# Shaping an antibody interface for chloroplast initiation factor IF-1

The target is chloroplastic translation initiation factor IF-1, a small protein that helps ribosomes begin protein synthesis. The site spans several β-strands and their neighboring loops, and the binder is an antibody Fv.

Target sequence: MKKQNLIDMEGIVTESPPNAMFRVCLDNGCQVPTHISGKIRRNYVRILPGDRVKVELSPYDLTKGRITYRFRNKRTSGTQQ

Starting Fv: VH: EVQLVESGGGLVQPGGSLRLSCAASGFTFSDSAMSWVRQAPGKGLEWVSVIYDGGNTYYADSVKGRFTISRHNSKNTLYLQMNSLRAEDTAVYYCARLRSGFDVWGQGTTVTVSS VL: DIVMTQSPSFLSASVGDRVTITCRASQGIYSIFLAWYQQKPGKAPKLLIYAGSNLASGVPSRFSGSGSGTEFTLTISSLQPEDFATYYCQQLLNMASMTFGQGTKLEIK

Predicted complex (target, then binder):
């Protein structure tokens, strides 16, 4: 089922427990549970604490957030102002 | 029909223990995040604990270290083990399913902690 | 923890009135992480609004949710007798600590 109101957000992975249910601190400080997307899993992308990721959320079930992309070697640059 | 039914409440002395149960039906329990929410007499709602479908658990500071949330997926049952109970734990305890809010609630079970 | 503060704590209104209840968060919240509940005496709470503005199943269209940042509102466009209840907002921003507002009791005038 494809939800039309999906929302993309960015954040930093804070927990990577063995059950592959990650905790991501979004850029606004929100902490959400996430799973990896099928694309991430099929491409054998490892997700570790400290990684910067894109998370897809649905307003219909916030417990089913999905990591869809891992940014490489880069923290989101904050404006220091 | 989606349904949650709590049980295990009762009268207990301070320092005592109780285990609450919540029987779930009408949905795929193993795919669902589940939570306990309590309400002291005449007071508002207080979130207590959550367990996600991956098994991750989180607790309100007021119960951390004393309460343990758990689930048995093949029995469609959520549990709350409450140890070292205090008078301020007196409340109706609700079982709830979490999605983008608590969209299904049980009827509640009453815990009274009193000498 | 994020503190959710509702105002007013207490509201008296008549059938047919437009009613607005405000929930203020101690820090900014994306509206997707905000929910509203209705609770009648002796009953479990019932989800009214999820993700800021979406009506839960079976909720009449006279209920609406709006807001962003630190201020969110629940509006009842034309109050009905069955709407006299206590209303709670909830933040789900920290899904490891999901706090409720203190509640707003809506009574018949």
């Amino acid at each position: 089922m494809k939800k039309q109101n999906l929302i993309d957000m960015e954040g930093i992975v804070t927990e990577s427990p063995p059950n592959a249910m990650f905790r991501v601190c979004l850029d606004n400080g929100c902490q959400v549970p996430t799973h990896i997307s099928g694309k991430i899993r099929r491409n054998y992308v490892r997700i570790l604490p400290g990684d910067r990721v894109k998370v897809e959320l649905s307003p219909y079930d916030l417990t089913k957030g999905r990591i869809t992309y891992r940014f490489r070697n880069k923290r989101t640059s904050g404006t220091q102002q | 029909e989606v349904q949650l039914v709590e049980s295990g409440g009762g009268l207990v002395q301070p320092g005592g223990s109780l285990r609450l149960s919540c029987a779930a039906s009408g949905f795929t329990f193993s795919d669902s995040a589940m939570s306990w929410v309590r309400q002291a007499p005449g007071k508002g709602l207080e979130w207590v604990s959550v367990i996600y479908d991956g098994g991750n658990t989180y607790y309100a500071d007021s119960v951390k270290g004393r309460f343990t949330i758990s689930r048995h997926n093949s029995k469609n049952t959520l549990y709350l083990q409450m140890n070292s109970l205090r008078a301020e734990d007196t409340a109706v305890y609700y079982c709830a399913r979490l999605r983008s809010g608590f969209d299904v609630w049980g009827q509640g079970t009453t815990v009274t902690v009193s000498s | 923890d994020i503190v959710m503060t509702q105002s007013p704590s207490f509201l008296s209104a008549s059938v047919g009135d437009r009613v607005t209840i405000t929930c203020r968060a101690s820090q900014g919240i994306y509206s997707i992480f905000l929910a509203w509940y209705q609770q009648k005496p002796g009953k479990a709470p019932k989800l009214l609004i999820y993700a800021g503005s979406n009506l839960a199943s079976g909720v009449p269209s006279r209920f609406s949710g709006s807001g962003s940042g630190t201020e969110f509102t629940l509006t009842i466009s034309s109050l009905q007798p069955e709407d006299f209840a206590t209303y709670y907002c909830q933040q789900l921003l920290n899904m490891a600590s999901m706090t409720f507002g203190q509640g707003t009791k809506l009574e018949i005038k």

All structures and outcomes here are computed predictions, not laboratory measurements. Numbering is sequential along each chain. Antibody residues are marked heavy-chain or light-chain, and unmarked residues belong to the target.

At the start, CDR-H3 hydrogen-bonds to the target loop from P59 to L62, CDR-H2 covers M21 and P33, and CDR-L3 pairs with the backbone of Q31.

## Around the target's loops

Round 1 compares a variant carrying light-chain I32V and Y50F with the starting design. Its predicted binding is equivalent. Valine keeps the contact with I7 and adds P59, while phenylalanine rests against P59 and Y60 as tyrosine does, suggesting that the hydroxyl is dispensable. Neither replacement is kept.

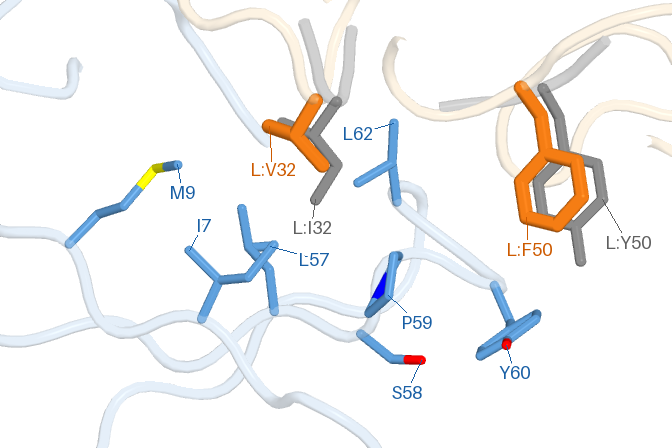
Light-chain I32V and Y50F near I7, P59 and Y60, with old side chains gray, new ones orange and target residues blue. Each close-up shows one of several predicted models, with close polar atoms joined by dashes; the text follows the consensus of the predictions, so the two can differ.

If heavy-chain D31Y is introduced, as in round 2, binding is expected to stay about the same. This position hydrogen-bonds to K64 through its backbone, which either residue can supply. The aspartate stays.

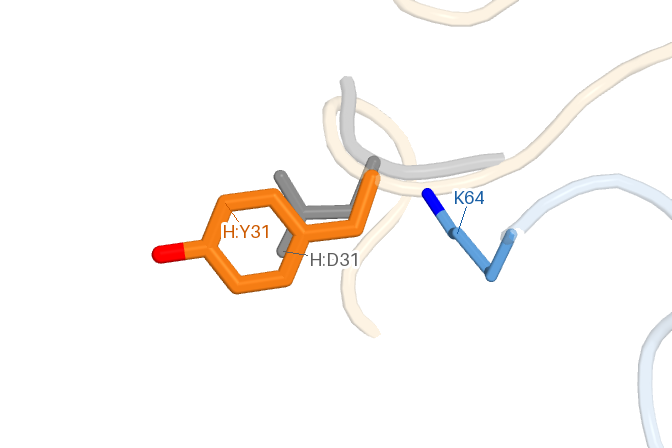
Heavy-chain D31Y beside target K64.

With heavy-chain A33V and light-chain A96I in round 3, the modelled association seems to hold. Valine meets T63 as alanine does, and isoleucine turns a glancing contact with R23 into packing, but heavy-chain Y52 loses touch with T63. The added bulk brings no evident net benefit and is not retained.

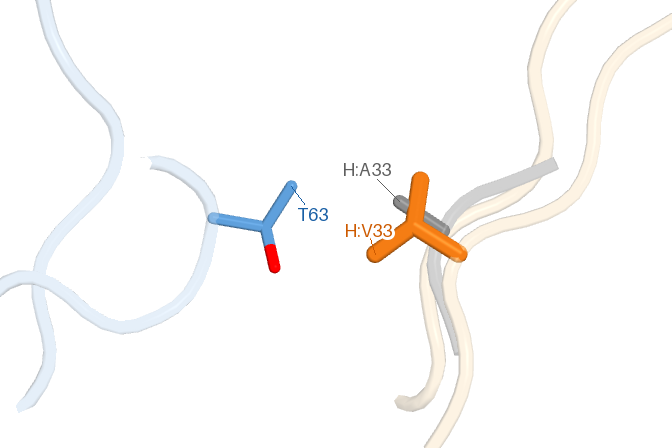
Heavy-chain A33V beside target T63.

After heavy-chain G54W and light-chain Y50N in round 4, the predicted interface is plausibly less stable. Tryptophan reaches M21 and P33, but glycine's backbone hydrogen bond to N19 disappears, as does the bond from heavy-chain N56. The new asparagine trades ring packing against P59 and Y60 for a hydrogen bond to the P59 backbone. Either replacement could be responsible, and both are dropped.

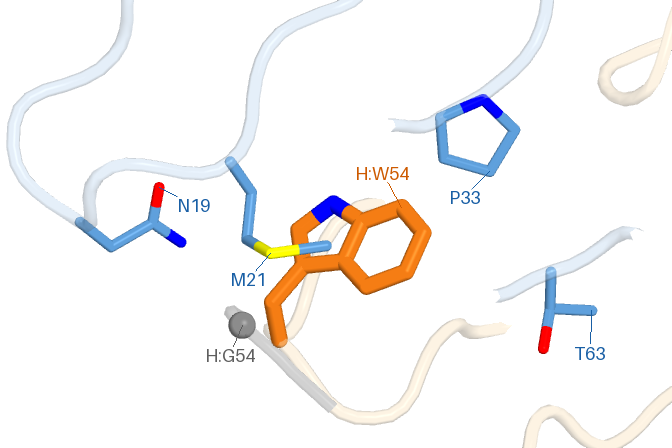
Heavy-chain G54W among target N19, M21, P33 and T63.

Round 5 sets heavy-chain Y58F against the best design so far, still the starting Fv. Its predicted binding is worse. Phenylalanine lies against R23 but lacks the hydroxyl that hydrogen-bonds to E15. A polar group probably suits this charged patch better than a bare ring, and the tyrosine stays.

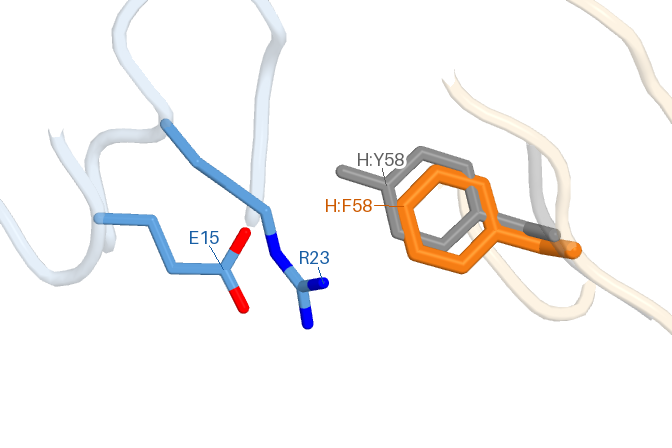
Heavy-chain Y58F with target E15 and R23.

## The CDR3 loops and their neighbors

If light-chain A96W is introduced, as in round 6, binding is predicted to improve. Alanine only grazes R23, whereas tryptophan spreads across M21, R23, Q31, V32 and P33. Its broad, flat ring likely covers strand surface that neither alanine nor the isoleucine of round 3 can reach. This variant becomes the best design so far.

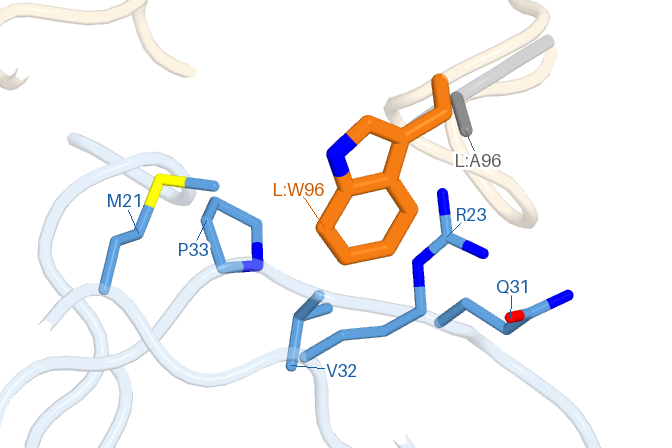
Light-chain A96W with target M21, R23, Q31, V32 and P33.

With light-chain L93M in round 7, the computed association seems unchanged. Methionine preserves the packing against C30 and the backbone bond to Q31, and adds G29. Contacts lost elsewhere, including that of light-chain W96 with M21, may offset the addition. The variant is set aside.

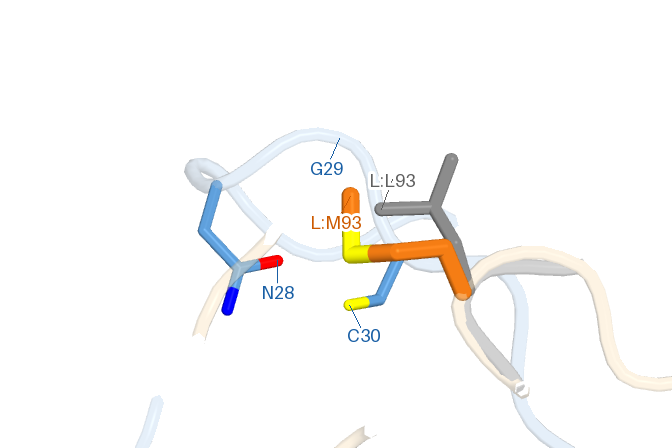
Light-chain L93M beside target N28, G29 and C30.

After heavy-chain R99Q and light-chain L93I in round 8, the modelled interface is plausibly as stable as before. Glutamine still lies against D61 and isoleucine against C30, and their respective backbone bonds to L62 and Q31 persist. The arginine's charge appears unnecessary despite the nearby aspartate. Neither replacement is adopted.

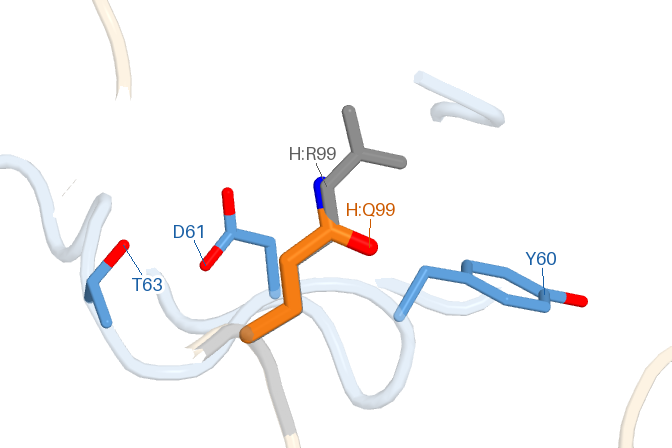
Heavy-chain R99Q near target Y60, D61 and T63.

Round 9 weighs heavy-chain Y52Q against the best design so far. Its computed binding is weaker. Tyrosine sits against M21, P33 and T63, while glutamine merely brushes the first two. Backbone bonds from heavy-chain G54 to N19 and light-chain L93 to Q31 also vanish, so the ring may both cover a nonpolar patch and steady the wider interface. Tyrosine is retained.

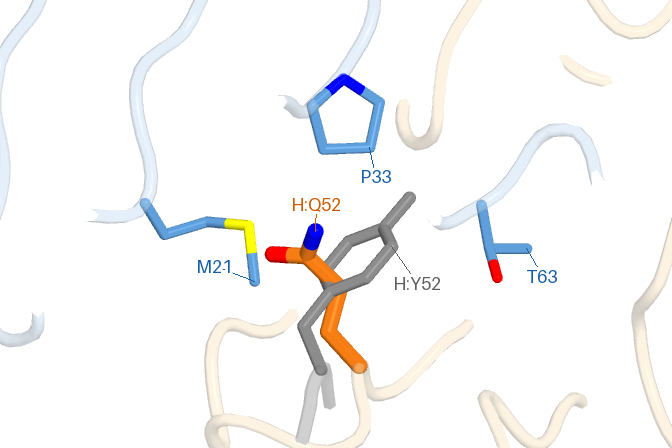
Heavy-chain Y52Q with target M21, P33 and T63.

If heavy-chain S100L and light-chain F33L are introduced together, as in round 10, binding is predicted to weaken greatly. Beforehand, the serine hydrogen-bonds to the backbone of P59, D61 and L62, and the phenylalanine contacts L26, C30, V32 and L62. The variant cannot be placed reliably on the target, so its contacts are unknown. Leucine could crowd the serine's polar niche, fill the ring's space poorly, or both. The pair is discarded.

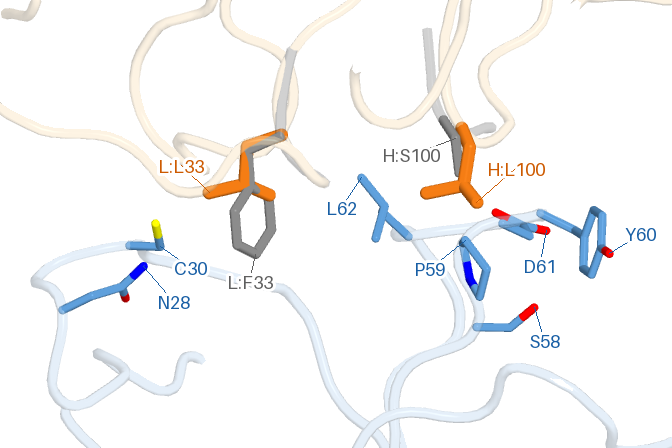
Light-chain F33L and heavy-chain S100L overlaid on the earlier design's pose, near target C30, P59, D61 and L62.

With heavy-chain Y52L and light-chain I32V in round 11, the predicted association seems to deteriorate. Leucine keeps M21 and P33 but loses T63, valine loses L62, and CDR-L3 no longer pairs with the Q31 backbone. Rounds 1 and 9 make the missing tyrosine the likelier cause, although this pair cannot prove it. Neither is carried forward.

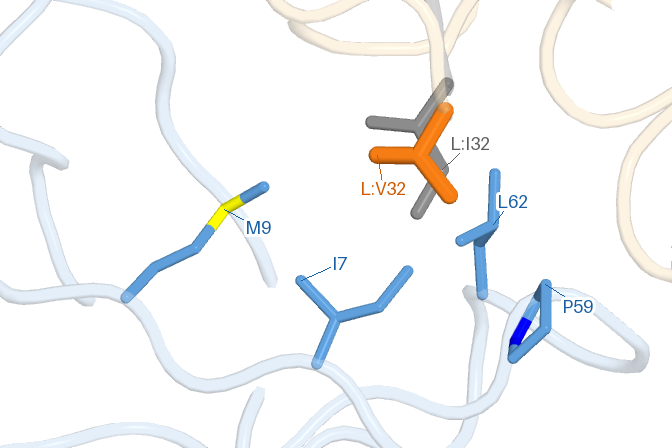
Light-chain I32V near target I7, M9, P59 and L62.

After heavy-chain S100A and light-chain W96S in round 12, the computed interface is plausibly far less stable. Alanine touches Y60 but has no hydroxyl to bond with the loop backbone. The new serine scarcely reaches R23, giving up the tryptophan's broad coverage. Both losses probably matter, in unknown proportion, and the variant is rejected.

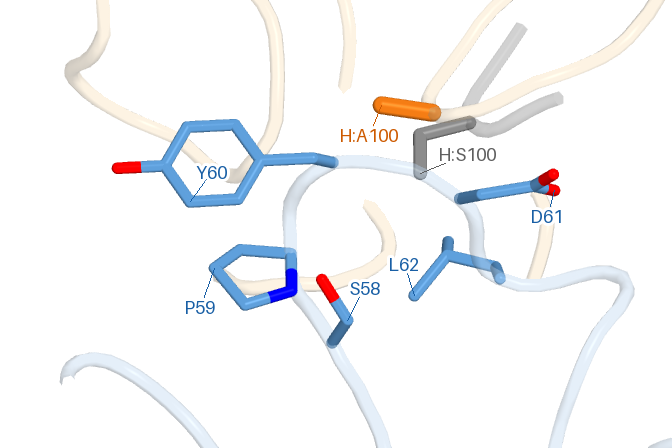
Heavy-chain S100A beside the target loop from S58 to L62.

## CDR-H2 and the light-chain surface

Round 13 compares heavy-chain Y58D plus light-chain L93M with the best design so far. Predicted binding is better. The tyrosine, which in this background rests on M21, gives way to an aspartate that forms a salt bridge with R23. Methionine again adds G29, and heavy-chain D53 gains a hydrogen bond to H35. Since light-chain L93M alone is neutral in round 7, the new charge pair is the likelier source of the gain. Both replacements are carried forward.

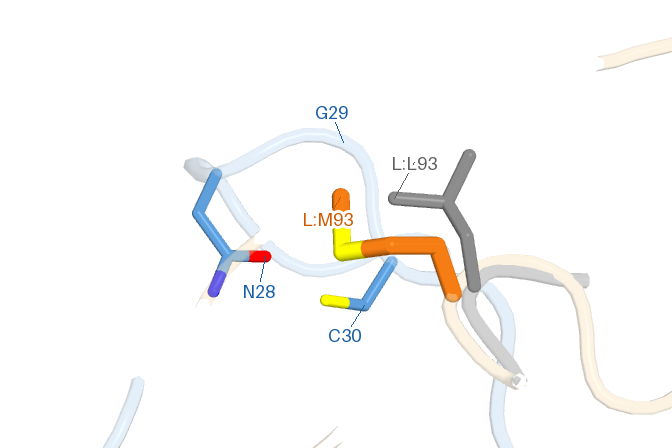
Light-chain L93M with target N28, G29 and C30.

If light-chain Y30T and Y50W are added, as in round 14, binding is expected to improve. Threonine exchanges tyrosine's packing against M9 for a hydrogen bond to N28. Tryptophan covers both P59 and Y60, where its predecessor now reaches only Y60. Aromatic faces sit well against proline, but the two contributions cannot be separated. Both join the best design so far.

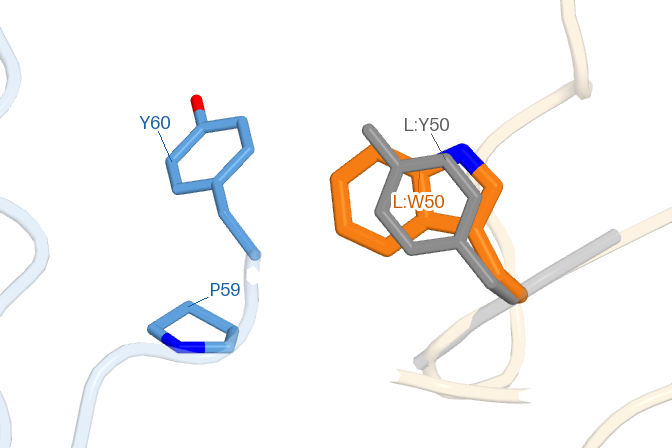
Light-chain Y50W beside target P59 and Y60.

With light-chain G52A in round 15, the modelled association seems to hold. Neither residue makes a lasting target contact. Light-chain I32 picks up P59 and L62 while light-chain M93 loses G29, with no evident net effect. Glycine stays.

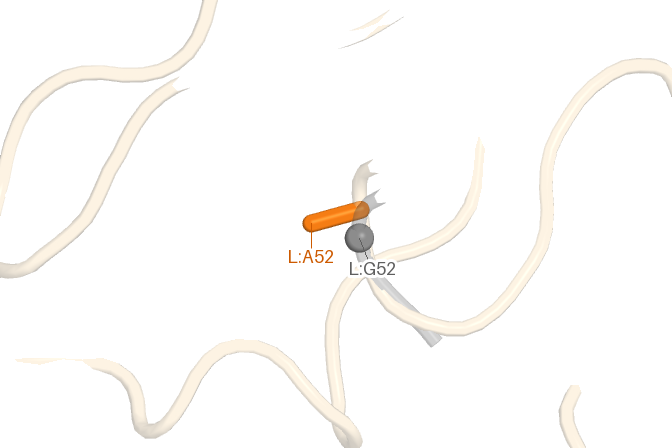
Light-chain G52A, with no target residue close enough to draw.

After light-chain I32L and G52A in round 16, the predicted interface is plausibly just as stable. Leucine shifts the packing from I7 to P59 and L62, apparently an even exchange of nonpolar contacts, and alanine again stays clear of the target. Neither is kept.

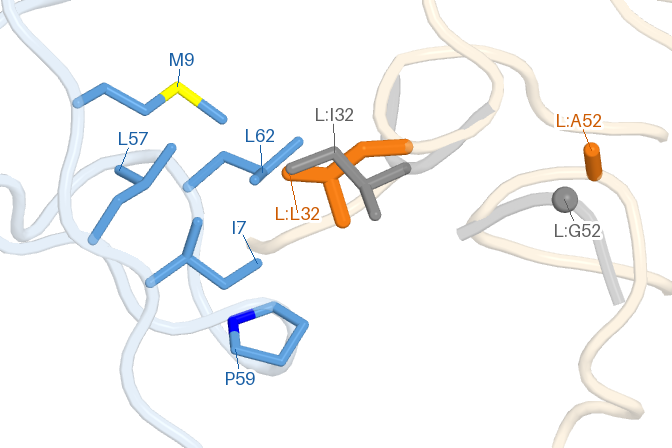
Light-chain I32L and G52A, shown with target I7, P59 and L62.

Round 17 tests light-chain G52A and S97K against the best design so far. Computed binding is equivalent. Neither position steadily engages the target before or after, which probably explains why even an added charge matters little. The pair is left out.

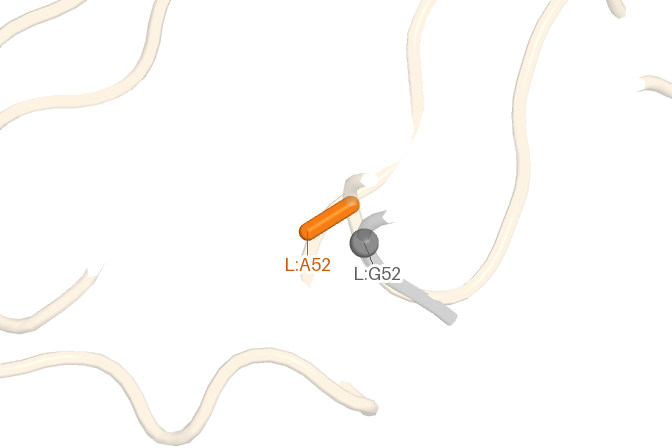
Light-chain G52A, with no target residue near enough to appear.

If light-chain I32L and A51K are introduced, as in round 18, binding is predicted to remain about the same. Leucine adds P59 and L62 to the I7 contact, while lysine, like alanine, only skims P59. Losing the light-chain T30 bond to N28 and the light-chain W50 contact with P59 may cancel any gain. These replacements are not adopted.

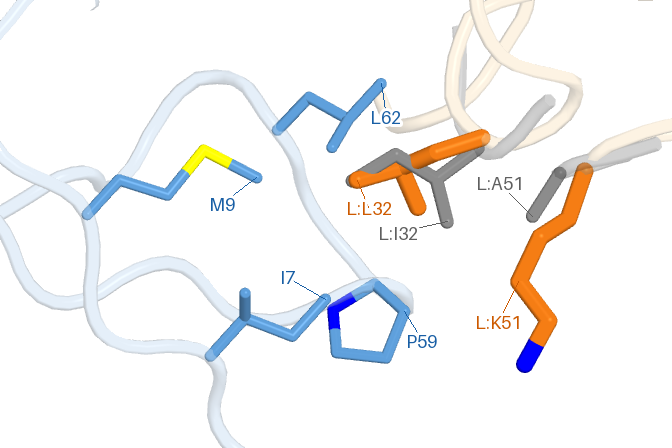
Light-chain I32L and A51K near target I7, M9, P59 and L62.

## The interface as a whole

The best design overall comes from round 14 and is predicted to bind far better than the start. It carries heavy-chain Y58D and light-chain Y30T, Y50W, L93M and A96W.

Final Fv: VH: EVQLVESGGGLVQPGGSLRLSCAASGFTFSDSAMSWVRQAPGKGLEWVSVIYDGGNTDYADSVKGRFTISRHNSKNTLYLQMNSLRAEDTAVYYCARLRSGFDVWGQGTTVTVSS VL: DIVMTQSPSFLSASVGDRVTITCRASQGITSIFLAWYQQKPGKAPKLLIWAGSNLASGVPSRFSGSGSGTEFTLTISSLQPEDFATYYCQQLMNMWSMTFGQGTKLEIK

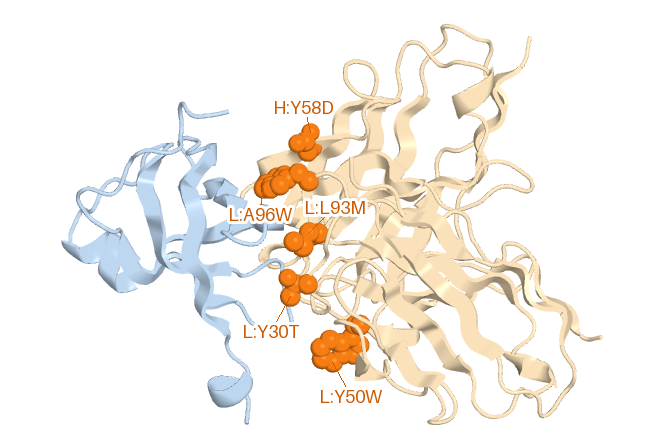
The final complex, with the target pale blue, the binder pale orange and side chains that differ from the start as orange spheres.

The predictions favor large aromatic side chains over the target's strands: tryptophan at light-chain 96 against R23, Q31 and P33, and tyrosine at heavy-chain 52 against M21 and P33. Beside them, an aspartate at heavy-chain 58 complements R23. Evidence from paired replacements also supports a small hydrogen-bonding serine at heavy-chain 100, phenylalanine at light-chain 33, tryptophan at light-chain 50 over P59 and Y60, and threonine at light-chain 30 beside N28.

Heavy-chain 31 and 99 and light-chain 93 hydrogen-bond through their backbones and tolerate the replacements tried, while light-chain 32 appears to accept several aliphatic residues. The changes to avoid, by these predictions, are removing the ring at heavy-chain 52, leaving a bare ring at heavy-chain 58, combining bulk at heavy-chain 54 with loss of the light-chain 50 ring, and above all replacing heavy-chain S100 while shrinking light-chain F33 or W96.